# Fitting an antibody to a helix-and-loop site on an LprI family protein

How can an antibody grip a surface that mixes oily side chains with polar groups? Covering nonpolar atoms is favorable when the shapes match, but a polar group stripped of water needs a new hydrogen-bond partner. This helix-and-loop site, on a lysozyme inhibitor LprI family protein from Acinetobacter baumannii, poses both problems.

Target sequence: MGIVSQNIDSPTNPVRFKLKEAQRAWIQYKEKDCQFQSSPVLKGSLYPFVHNACLVEKTENRIKELQDMQECRSGNEPGCL

Starting antibody variable domains: VH: EVKLQESGPSLVKPSQTLSLTCSVTGDSESAYVLSWIRQFPGNRLEYMGFVSNKDLKNYNPSLKSRISITRDTSKNQYYLDLNSVTTEDTAVYYCANLDFEYWGQGTTVTVSS VL: DIELTQSPATLSVTPGNSVSISCRASQSSTDSEGKDLLFWYQQKSHESPRLLIKYATTLESGIPSRFSGSGSGTDFTLSINSVETEDLAVYFCQQLHGTHMTFGGGTKLEIK

The two are predicted to dock like this:
């Protein structure tokens, strides 16, 4: 979570806390969804391969989302979280 | 029971794109994950990548810059595109499903001027 | 970087004798139950590969019992007890590790 370490929480705008809560939920979603998506091949020798590929894809997408947040703030664009 | 059949050109010129099709017939549930594997002269096997019926994809890192695996659900067909081929891409190309239990018969592709 | 090293590259055997084929992995790989993600295939001339052994030691359904797999971690062996002429083939090991999949270089079994 170092990507958004530049954010400063305030009593009326707890952005950093809300991001942590979002990450916790995302971790659960990633695990459950990849279990769901891999279920048709659960008995196959490729299950770990498919499951890991799902986890990698979701993680890479999430990293890009977080990097976009950081770039937005670094460029001082209006509307940044 | 699923049946897999590769098709495409047997000769491709260097620098062109190799395009192959895997046609799937029979029980489509057995083809949730469709993989491409190739076998070079001298027997060496190389996993190339897969696509799932939910468009989850995985590619061999050594090929990642040149490979694309796609599917057409309306035709029960899966496609391999390999860009910028060289003579070292000469091989027998196979498609295979889950657990590598069902393989196509393979199609020989020669890359030569 | 995952590597599988098979040895020997070629074996010649008289029918009825037994042989062993070695597969060494650069890294161990197991599933969540601790089973080795190591597999063995047979490929006869002009055919696609056929799965023989799952999880290093489990014989695939329909495969003759003269085939067996052993080993764990990084050292694995395919054994053929009392080789038959129909066993003329190339044999490959395969390992799954994360999002990587690697085949061994193959061992050609020749019948004398």
């Amino acid at each position: 979570m170092g990507i958004v370490s530049q954010n400063i929480d305030s009593p009326t705008n707890p952005v950093r806390f809300k991001l942590k809560e979002a990450q916790r939920a995302w971790i659960q979603y990633k695990e459950k969804d990849c279990q769901f998506q891999s279920s048709p091949v659960l008995k196959g020798s490729l299950y770990p391969f498919v499951h890991n590929a799902c986890l990698v894809e979701k993680t890479e997408n999430r990293i890009k989302e977080l990097q976009d947040m950081q770039e937005c703030r670094s460029g001082n664009e209006p509307g940044c979280l | 029971e699923v049946k897999l059949q590769e098709s495409g050109p047997s000769l491709v010129k260097p620098s062109q794109t190799l395009s192959l099709t895997c046609s799937v017939t029979g029980d489509s549930e057995s083809a949730y994950v469709l993989s491409w594997i190739r076998q070079f002269p001298g027997n060496r096997l190389e996993y190339m990548g897969f696509v799932s019926n939910k468009d989850l994809k995985n590619y061999n890192p050594s090929l990642k810059s040149r490979i694309s695996i796609t599917r057409d659900t309306s035709k029960n067909q899966y496609y391999l595109d390999l860009n910028s081929v060289t003579t070292e891409d000469t091989a027998v190309y196979y498609c295979a499903n889950l657990d590598f239990e069902y393989w196509g018969q393979g199609t020989t592709v020669t890359v030569s001027s | 970087d995952i590597e599988l090293t098979q040895s020997p590259a070629t074996l010649s055997v008289t029918p009825g004798n037994s042989v062993s084929i070695s597969c060494r992995a650069s890294q161990s790989s197991t599933d969540s139950e601790g089973k080795d993600l190591l597999f063995w295939y047979q490929q006869k001339s002009h055919e696609s590969p056929r799965l023989l052994i799952k999880y290093a030691t489990t014989l695939e359904s329909g495969i003759p019992s003269r085939f067996s797999g052993s080993g764990s971690g990084t050292d694995f062996t395919l054994s053929i007890n009392s080789v038959e002429t129909e066993d003329l083939a190339v044999y490959f090991c395969q390992q799954l590790h994360g999002t990587h999949m690697t085949f061994g270089g193959g061992t050609k079994l020749e019948i004398k």

All complexes here are models, and all binding outcomes are predicted from them rather than measured. Numbering runs sequentially along each chain. The starting antibody, which has no reliable modeled pose, is the first working design, and each variant is built on and compared with the working design of the moment.

## Heavy-chain K54F

With K54F, would the antibody hold the target more firmly? Yes, it is predicted to. A pose emerges in which Phe54, in CDR-H2, rests against target Phe36 and Gln37. An aromatic ring plausibly suits this helical surface better than a flexible, charged lysine. K54F joins the working design.

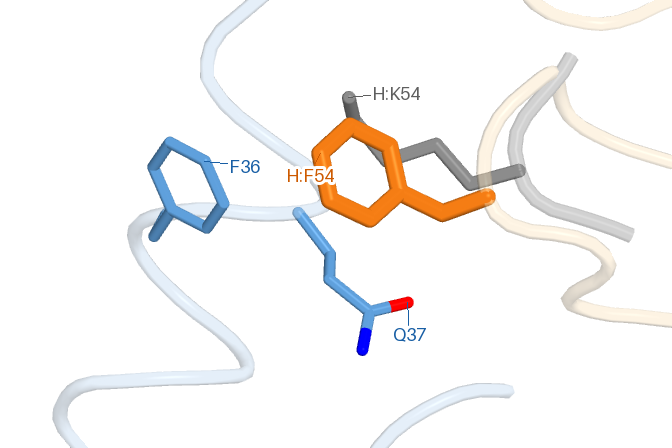
Heavy-chain K54F beside target Phe36 and Gln37, with the old side chain gray, the new one orange and target residues blue. In every panel, a dashed line is a polar contact in that particular model; the text counts only contacts that most of the models share.

## Light-chain L96W

If only gains in binding count, does L96W qualify? It does not; predicted binding goes down. Leu96 in CDR-L3 lies against target Leu46 and Phe49, and with tryptophan the model finds no dependable pose. The indole may be too bulky for this spot. Leucine stays.

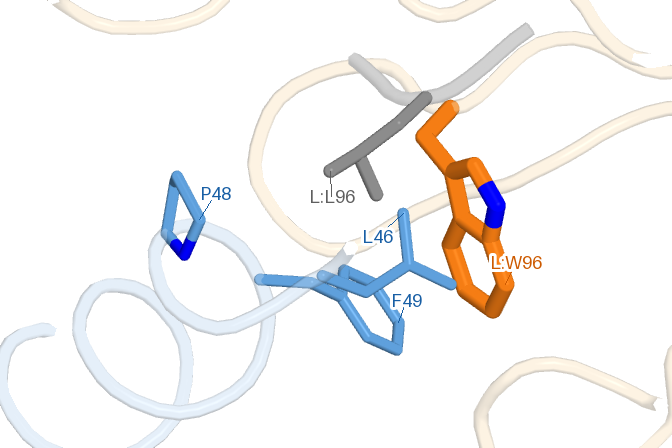
Light-chain L96W with target Leu46, Pro48 and Phe49.

## Heavy-chain Y32V and F50W

Would Y32V with F50W change binding? Yes, the variant is predicted to bind more weakly and is dropped. Tyr32 in CDR-H1 hydrogen-bonds to the backbone of target Gln37 and covers Pro40 and Val41, while Phe50 in CDR-H2 meets target Phe49, Val50 and Ala53. The variant has no clear pose, so shortening one side chain and enlarging the other both remain suspects.

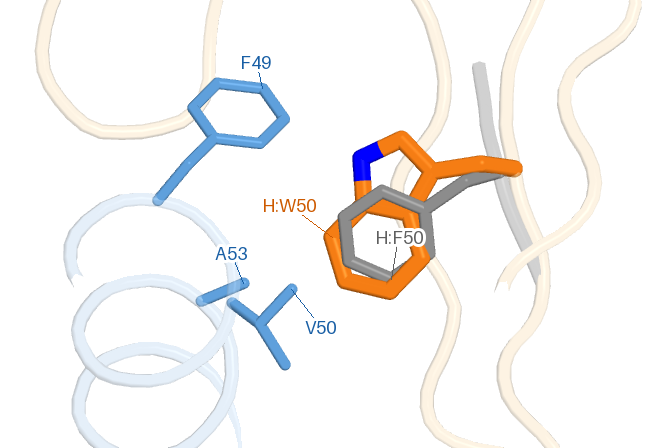
Heavy-chain F50W with target Phe49, Val50 and Ala53.

## Heavy-chain L98N and light-chain Y55F

Which way, if any, do L98N and Y55F move binding? Predicted binding stays about where it is. Leu98 in CDR-H3 nestles against target Val41, Leu46 and Val50, whereas asparagine only grazes the first two. Light-chain residue 55, in CDR-L2, touches target Ser45 with or without its hydroxyl. Contacts elsewhere come and go, perhaps offsetting the thinner packing. Neither mutation is kept.

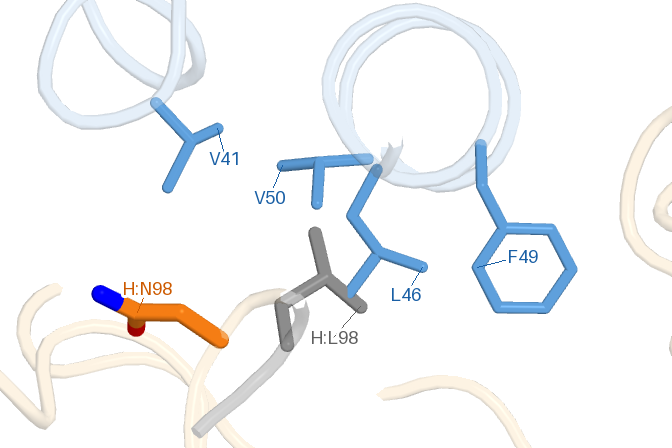
Heavy-chain L98N with target Val41, Leu46, Phe49 and Val50.

## Heavy-chain Y32K and light-chain G98I

Does binding survive Y32K and G98I intact? Yes, it is predicted to be about the same. Lys32 retains contact with target Pro40 but gives up Val41 and the hydrogen bond to Gln37, while neighboring heavy-chain Val33 picks up Val41. In CDR-L3, Ile98 leans on target Asn52, which glycine only brushes, but light-chain Thr99 loses that contact. These trades may cancel, and the working design stands.

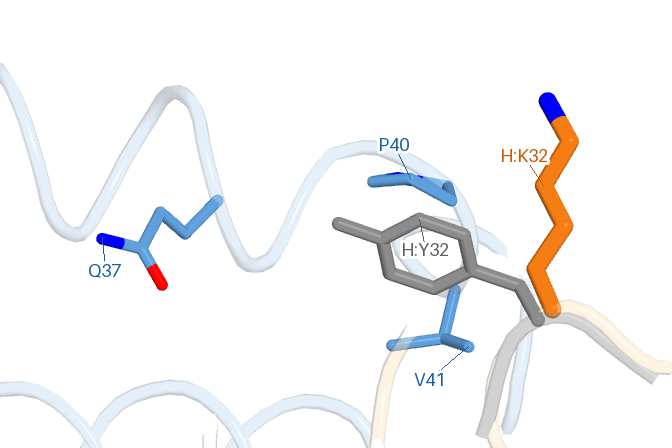
Heavy-chain Y32K with target Gln37, Pro40 and Val41.

## Heavy-chain L56I and light-chain F39I

Are L56I and F39I tolerated without loss of affinity? No, predicted affinity falls. Leu56 in CDR-H2 lies along target Ala53, Cys54 and Glu57, and Phe39 in CDR-L1 covers target Ser45 and Leu46. With both replaced, the pose becomes uncertain. Isoleucine is also nonpolar but branches nearer the backbone, so shape may matter at either position. The pair is discarded.

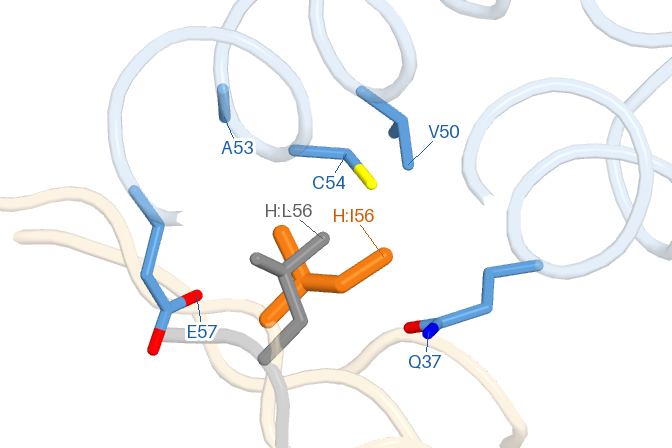
Heavy-chain L56I with target Gln37, Val50, Ala53, Cys54 and Glu57.

## Heavy-chain Y32K and F100L

Would the antibody hold on more firmly with Y32K and F100L? Yes, far more firmly in the prediction. Lys32 again keeps only target Pro40, and Leu100 in CDR-H3 has less contact with target Leu46 than phenylalanine does. The gains lie in CDR-H2: Phe54 reaches target Pro40, Leu56 reaches Val50, and Asn58 reaches Phe49.

Removing bulky rings may let the antibody settle more snugly. Y32K gives no gain alongside G98I, which hints at a role for F100L, but neither is tested alone. Both enter the working design.

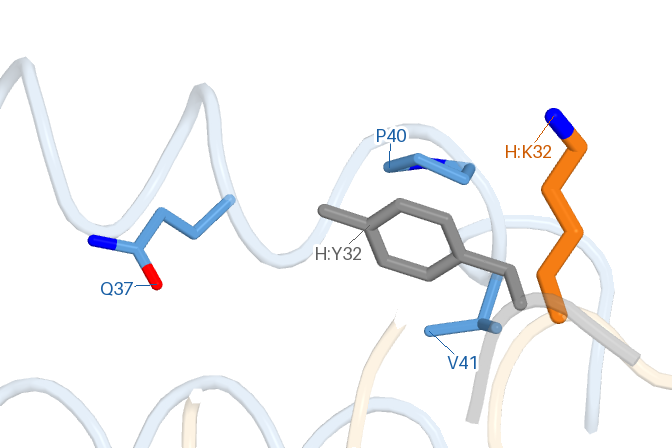
Heavy-chain Y32K shown against target Gln37, Pro40 and Val41.

## Light-chain K54S and T99V

Do K54S and T99V qualify as an improvement? No, predicted binding is flat. Framework Lys54 only skims target Ser45, so serine has little to lose. In CDR-L3, valine resembles threonine in shape and keeps target Asn52 and Ala53, though it loses Phe49. Neither the charge nor the hydroxyl appears essential, and the pair is left behind.

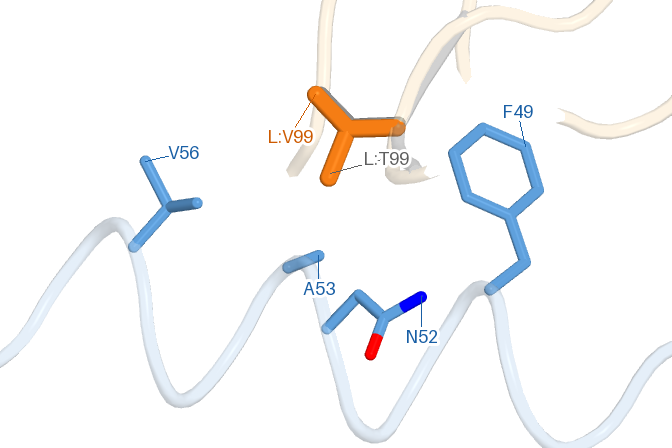
Light-chain T99V with target Phe49, Asn52, Ala53 and Val56.

## Heavy-chain F54W and D99N

Would F54W with D99N make any difference? Yes, predicted binding is far weaker, and the variant is rejected. Phe54 fits against target Phe36, Gln37 and Pro40. Asp99 in CDR-H3 touches target Gly44 and hydrogen-bonds to the backbone of Ser45 and Leu46. No reliable pose remains. Tryptophan may crowd the helix, or asparagine, a neutral and weaker acceptor, may hold the loop poorly.

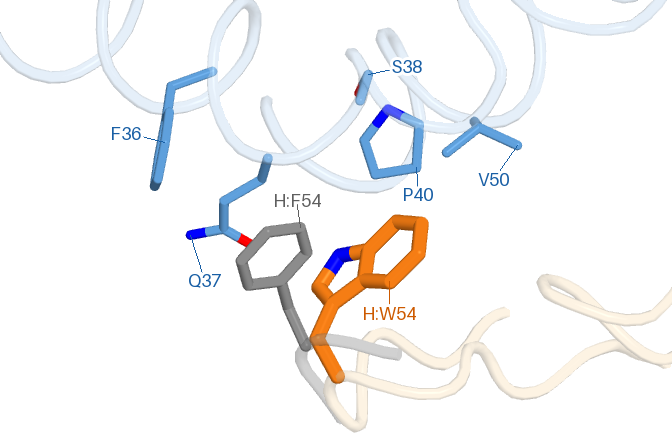
Heavy-chain F54W with target Phe36, Gln37, Ser38, Pro40 and Val50.

## Heavy-chain S52T

In what direction does S52T move binding? Sharply downward, by prediction. Ser52 in CDR-H2 has no consistent target contact, and threonine just brushes target Val50. Yet heavy-chain Leu56 loses target Val50, heavy-chain Leu98 loses Phe49, and light-chain Ser32 loses a hydrogen bond to target Tyr47. Despite a new bond from light-chain Tyr55 to the target Ser45 backbone, the extra methyl seems to disturb the fit. Serine stays.

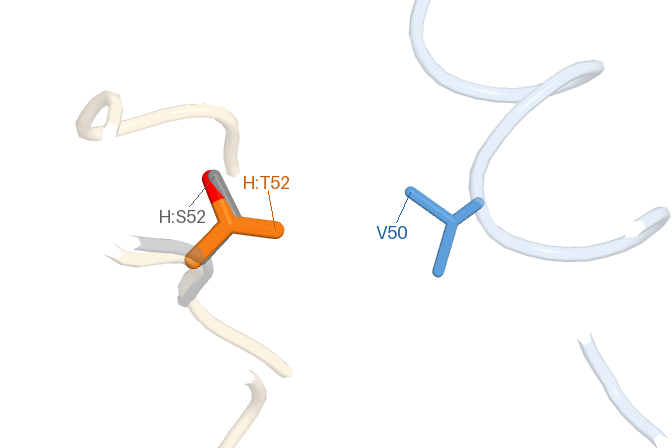
Heavy-chain S52T with target Val50.

## Heavy-chain F50A and D99F

Does binding come through F50A and D99F intact? No, it is predicted to weaken greatly. Alanine removes the ring that meets target Phe49, Val50 and Ala53, and phenylalanine cannot replace aspartate's hydrogen bonds to the target loop. Either could explain why no convincing pose forms. Neither is retained.

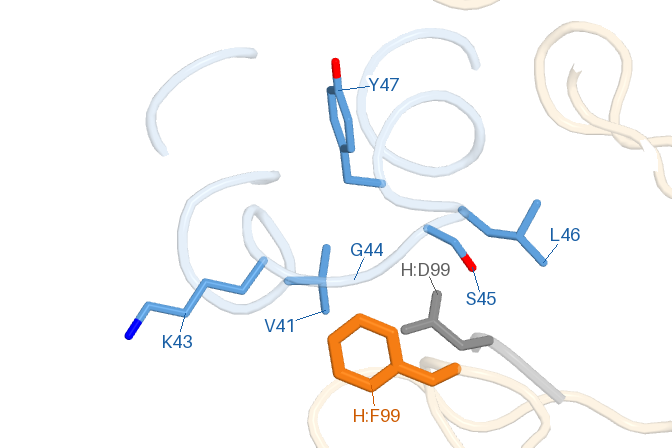
Heavy-chain D99F, laid onto the earlier design's pose, with target Val41, Lys43, Gly44, Ser45, Leu46 and Tyr47.

## Heavy-chain L98G

Is L98G tolerated? No, much of the predicted affinity is lost, so leucine stays. Leu98 now contacts target Val41, Leu46, Phe49 and Val50, while glycine only grazes Leu46. Light-chain Phe39 also loses target Leu46. Glycine probably leaves a cavity and loosens CDR-H3. Asparagine, tolerated with Y55F in an earlier design, is closer to leucine's size, so filling the space may matter more than being strictly nonpolar.

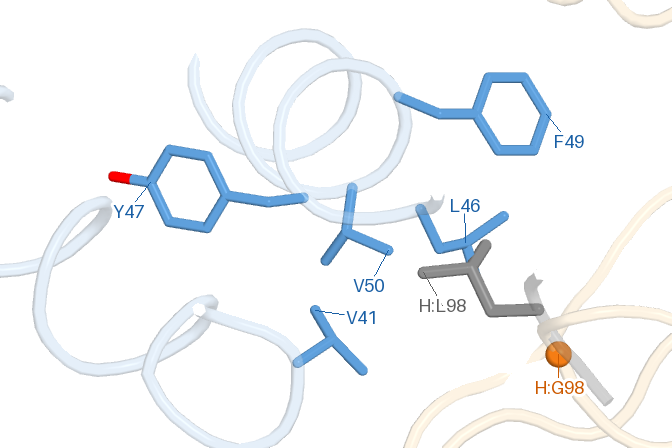
Heavy-chain L98G with target Val41, Leu46, Tyr47, Phe49 and Val50.

## Heavy-chain V33M

With V33M, would the grip be firmer? No, the predicted grip is far looser. Val33 in CDR-H1 sits against target Val41 and Val50, and methionine exchanges Val41 for Pro40. Heavy-chain Phe50 and Leu56 lose target Val50, and Phe54 loses Pro40. The longer side chain appears to displace its neighbors, at a cost that new contacts with the target loop do not repay. Valine is kept.

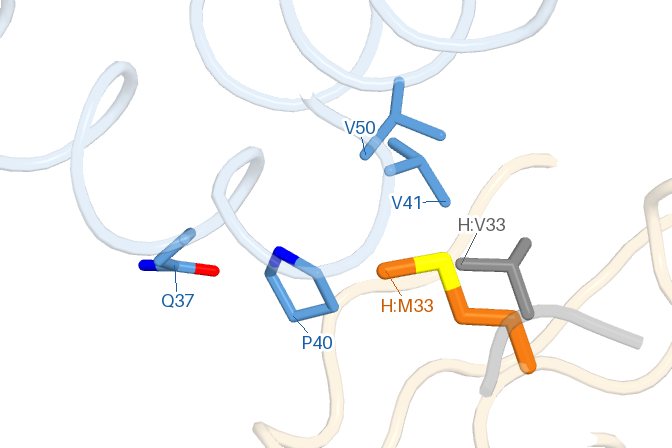
Heavy-chain V33M with target Gln37, Pro40, Val41 and Val50.

## Heavy-chain N53V and light-chain Y55F

Do N53V and Y55F count as a gain? They do; predicted binding goes up, and both join the working design. In CDR-H2, Asn53 only brushes target Pro40 and valine makes no lasting contact. Light-chain Phe55 touches target Ser45 just as tyrosine does. Some contacts elsewhere disappear, including the hydrogen bond from light-chain Ser32 to target Tyr47. The contacts do not explain the gain, and neither mutation can be credited alone.

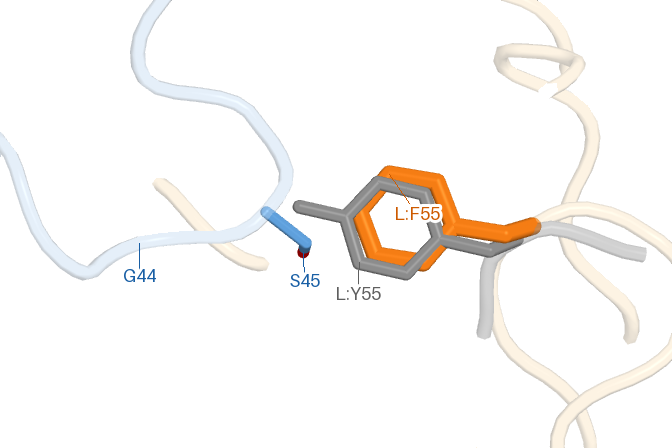
Light-chain Y55F with target Gly44 and Ser45.

## Heavy-chain F54T and D99Y

Would F54T and D99Y leave binding any different? Yes, far weaker in the model, and both are dropped. Threonine offers less surface than Phe54 to target Phe36, Gln37 and Pro40. Tyrosine puts a large ring where Asp99 bonds to the backbone of target Ser45 and Leu46. With no trustworthy pose, the two effects cannot be separated.

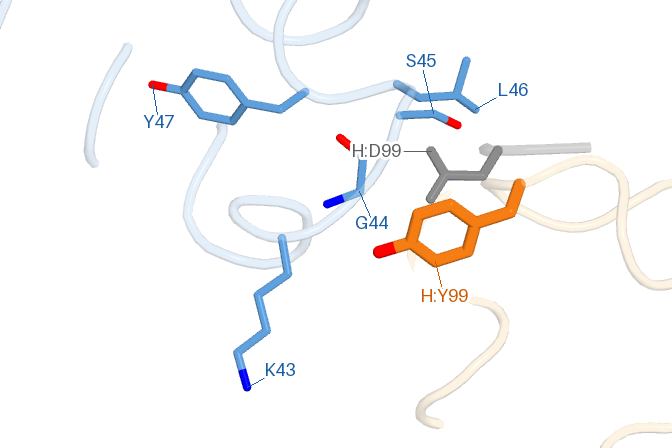
Heavy-chain D99Y with target Lys43, Gly44, Ser45, Leu46 and Tyr47.

## Heavy-chain L56Q and D99N

Where do L56Q and D99N take binding? Steeply downward, the model predicts. Glutamine brings a polar amide to where Leu56 covers target Val50, Ala53 and Cys54, and asparagine removes the charge facing the target loop. The pose is again unresolved. D99N appears in two large losses, which casts suspicion on it without clearing its partners. The working design is unchanged.

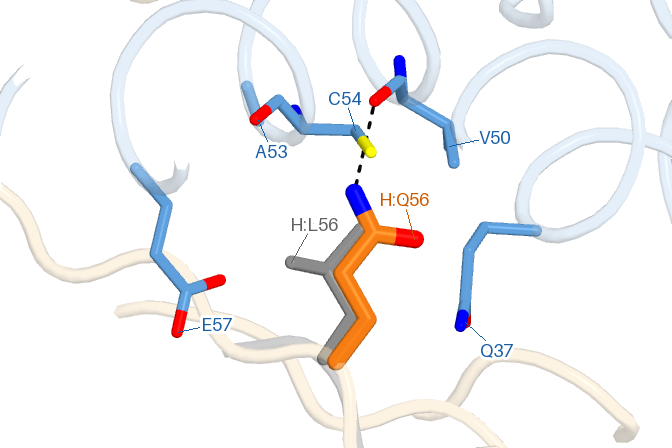
Heavy-chain L56Q with target Gln37, Val50, Ala53, Cys54 and Glu57.

## Heavy-chain D99S and light-chain F55V

Does binding survive D99S and F55V intact? No, predicted binding drops heavily, and the pair is set aside. Ser99 loses aspartate's backbone hydrogen bonds and only grazes target Leu46, while Val55 scarcely reaches target Ser45. Heavy-chain Val33 and Phe50 also lose target Val50. Shortening both side chains may release the loop and unsettle the nearby packing.

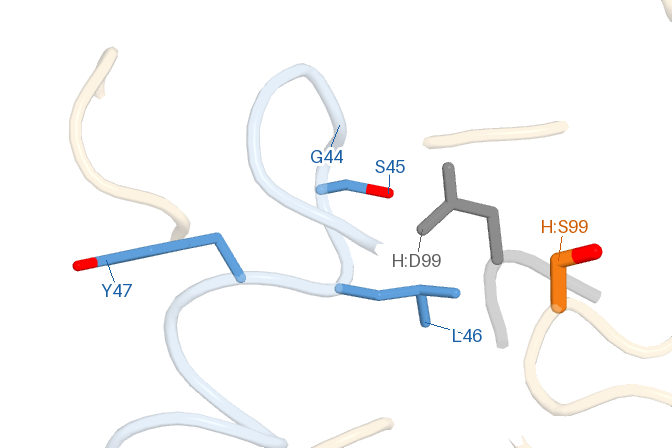
Heavy-chain D99S with target Gly44, Ser45, Leu46 and Tyr47.

## What this target wants from a binder

The best design carries heavy-chain Y32K, N53V, K54F and F100L with light-chain Y55F. It is predicted to bind far better than the start, although its modeled interface is only moderately certain.

Final sequences: VH: EVKLQESGPSLVKPSQTLSLTCSVTGDSESAKVLSWIRQFPGNRLEYMGFVSVFDLKNYNPSLKSRISITRDTSKNQYYLDLNSVTTEDTAVYYCANLDLEYWGQGTTVTVSS VL: DIELTQSPATLSVTPGNSVSISCRASQSSTDSEGKDLLFWYQQKSHESPRLLIKFATTLESGIPSRFSGSGSGTDFTLSINSVETEDLAVYFCQQLHGTHMTFGGGTKLEIK

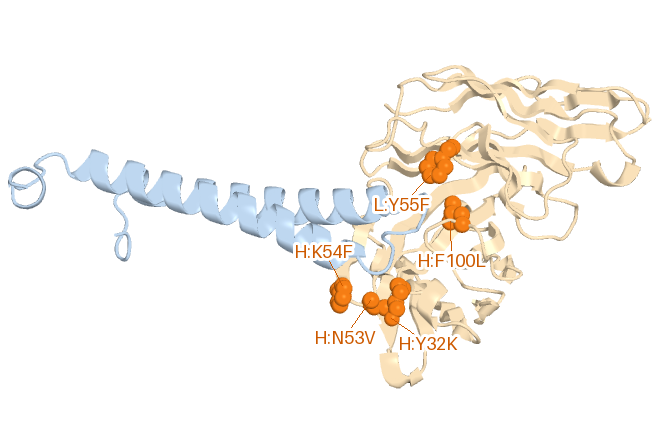
The final complex, with the target pale blue, the antibody pale orange and side chains that differ from the start as orange spheres.

The predictions favor closely fitted nonpolar side chains. Heavy-chain Phe54 covers target Phe36, Gln37 and Pro40. Heavy-chain Val33, Phe50, Leu56 and Leu98 surround target Val50, and light-chain Leu96 and Met101 meet target Leu46 and Phe49. Single mutations support an aromatic ring at heavy-chain 54, a compact side chain at 33, a space-filling one at 98, and leucine over tryptophan at light-chain 96.

At the target loop, the models favor heavy-chain Asp99 bonding to the backbone of Ser45 and Leu46, with light-chain Phe39 and Phe55 alongside. Every variant replacing Asp99 fares far worse, though each carries a second mutation.

The predictions discourage extra bulk at heavy-chain 33 and 52 or light-chain 96, and removing the side chain at heavy-chain 98. Giving up the rings at heavy-chain 32 and 100 together is favored, so each side chain is best judged by how well it lets its neighbors fit.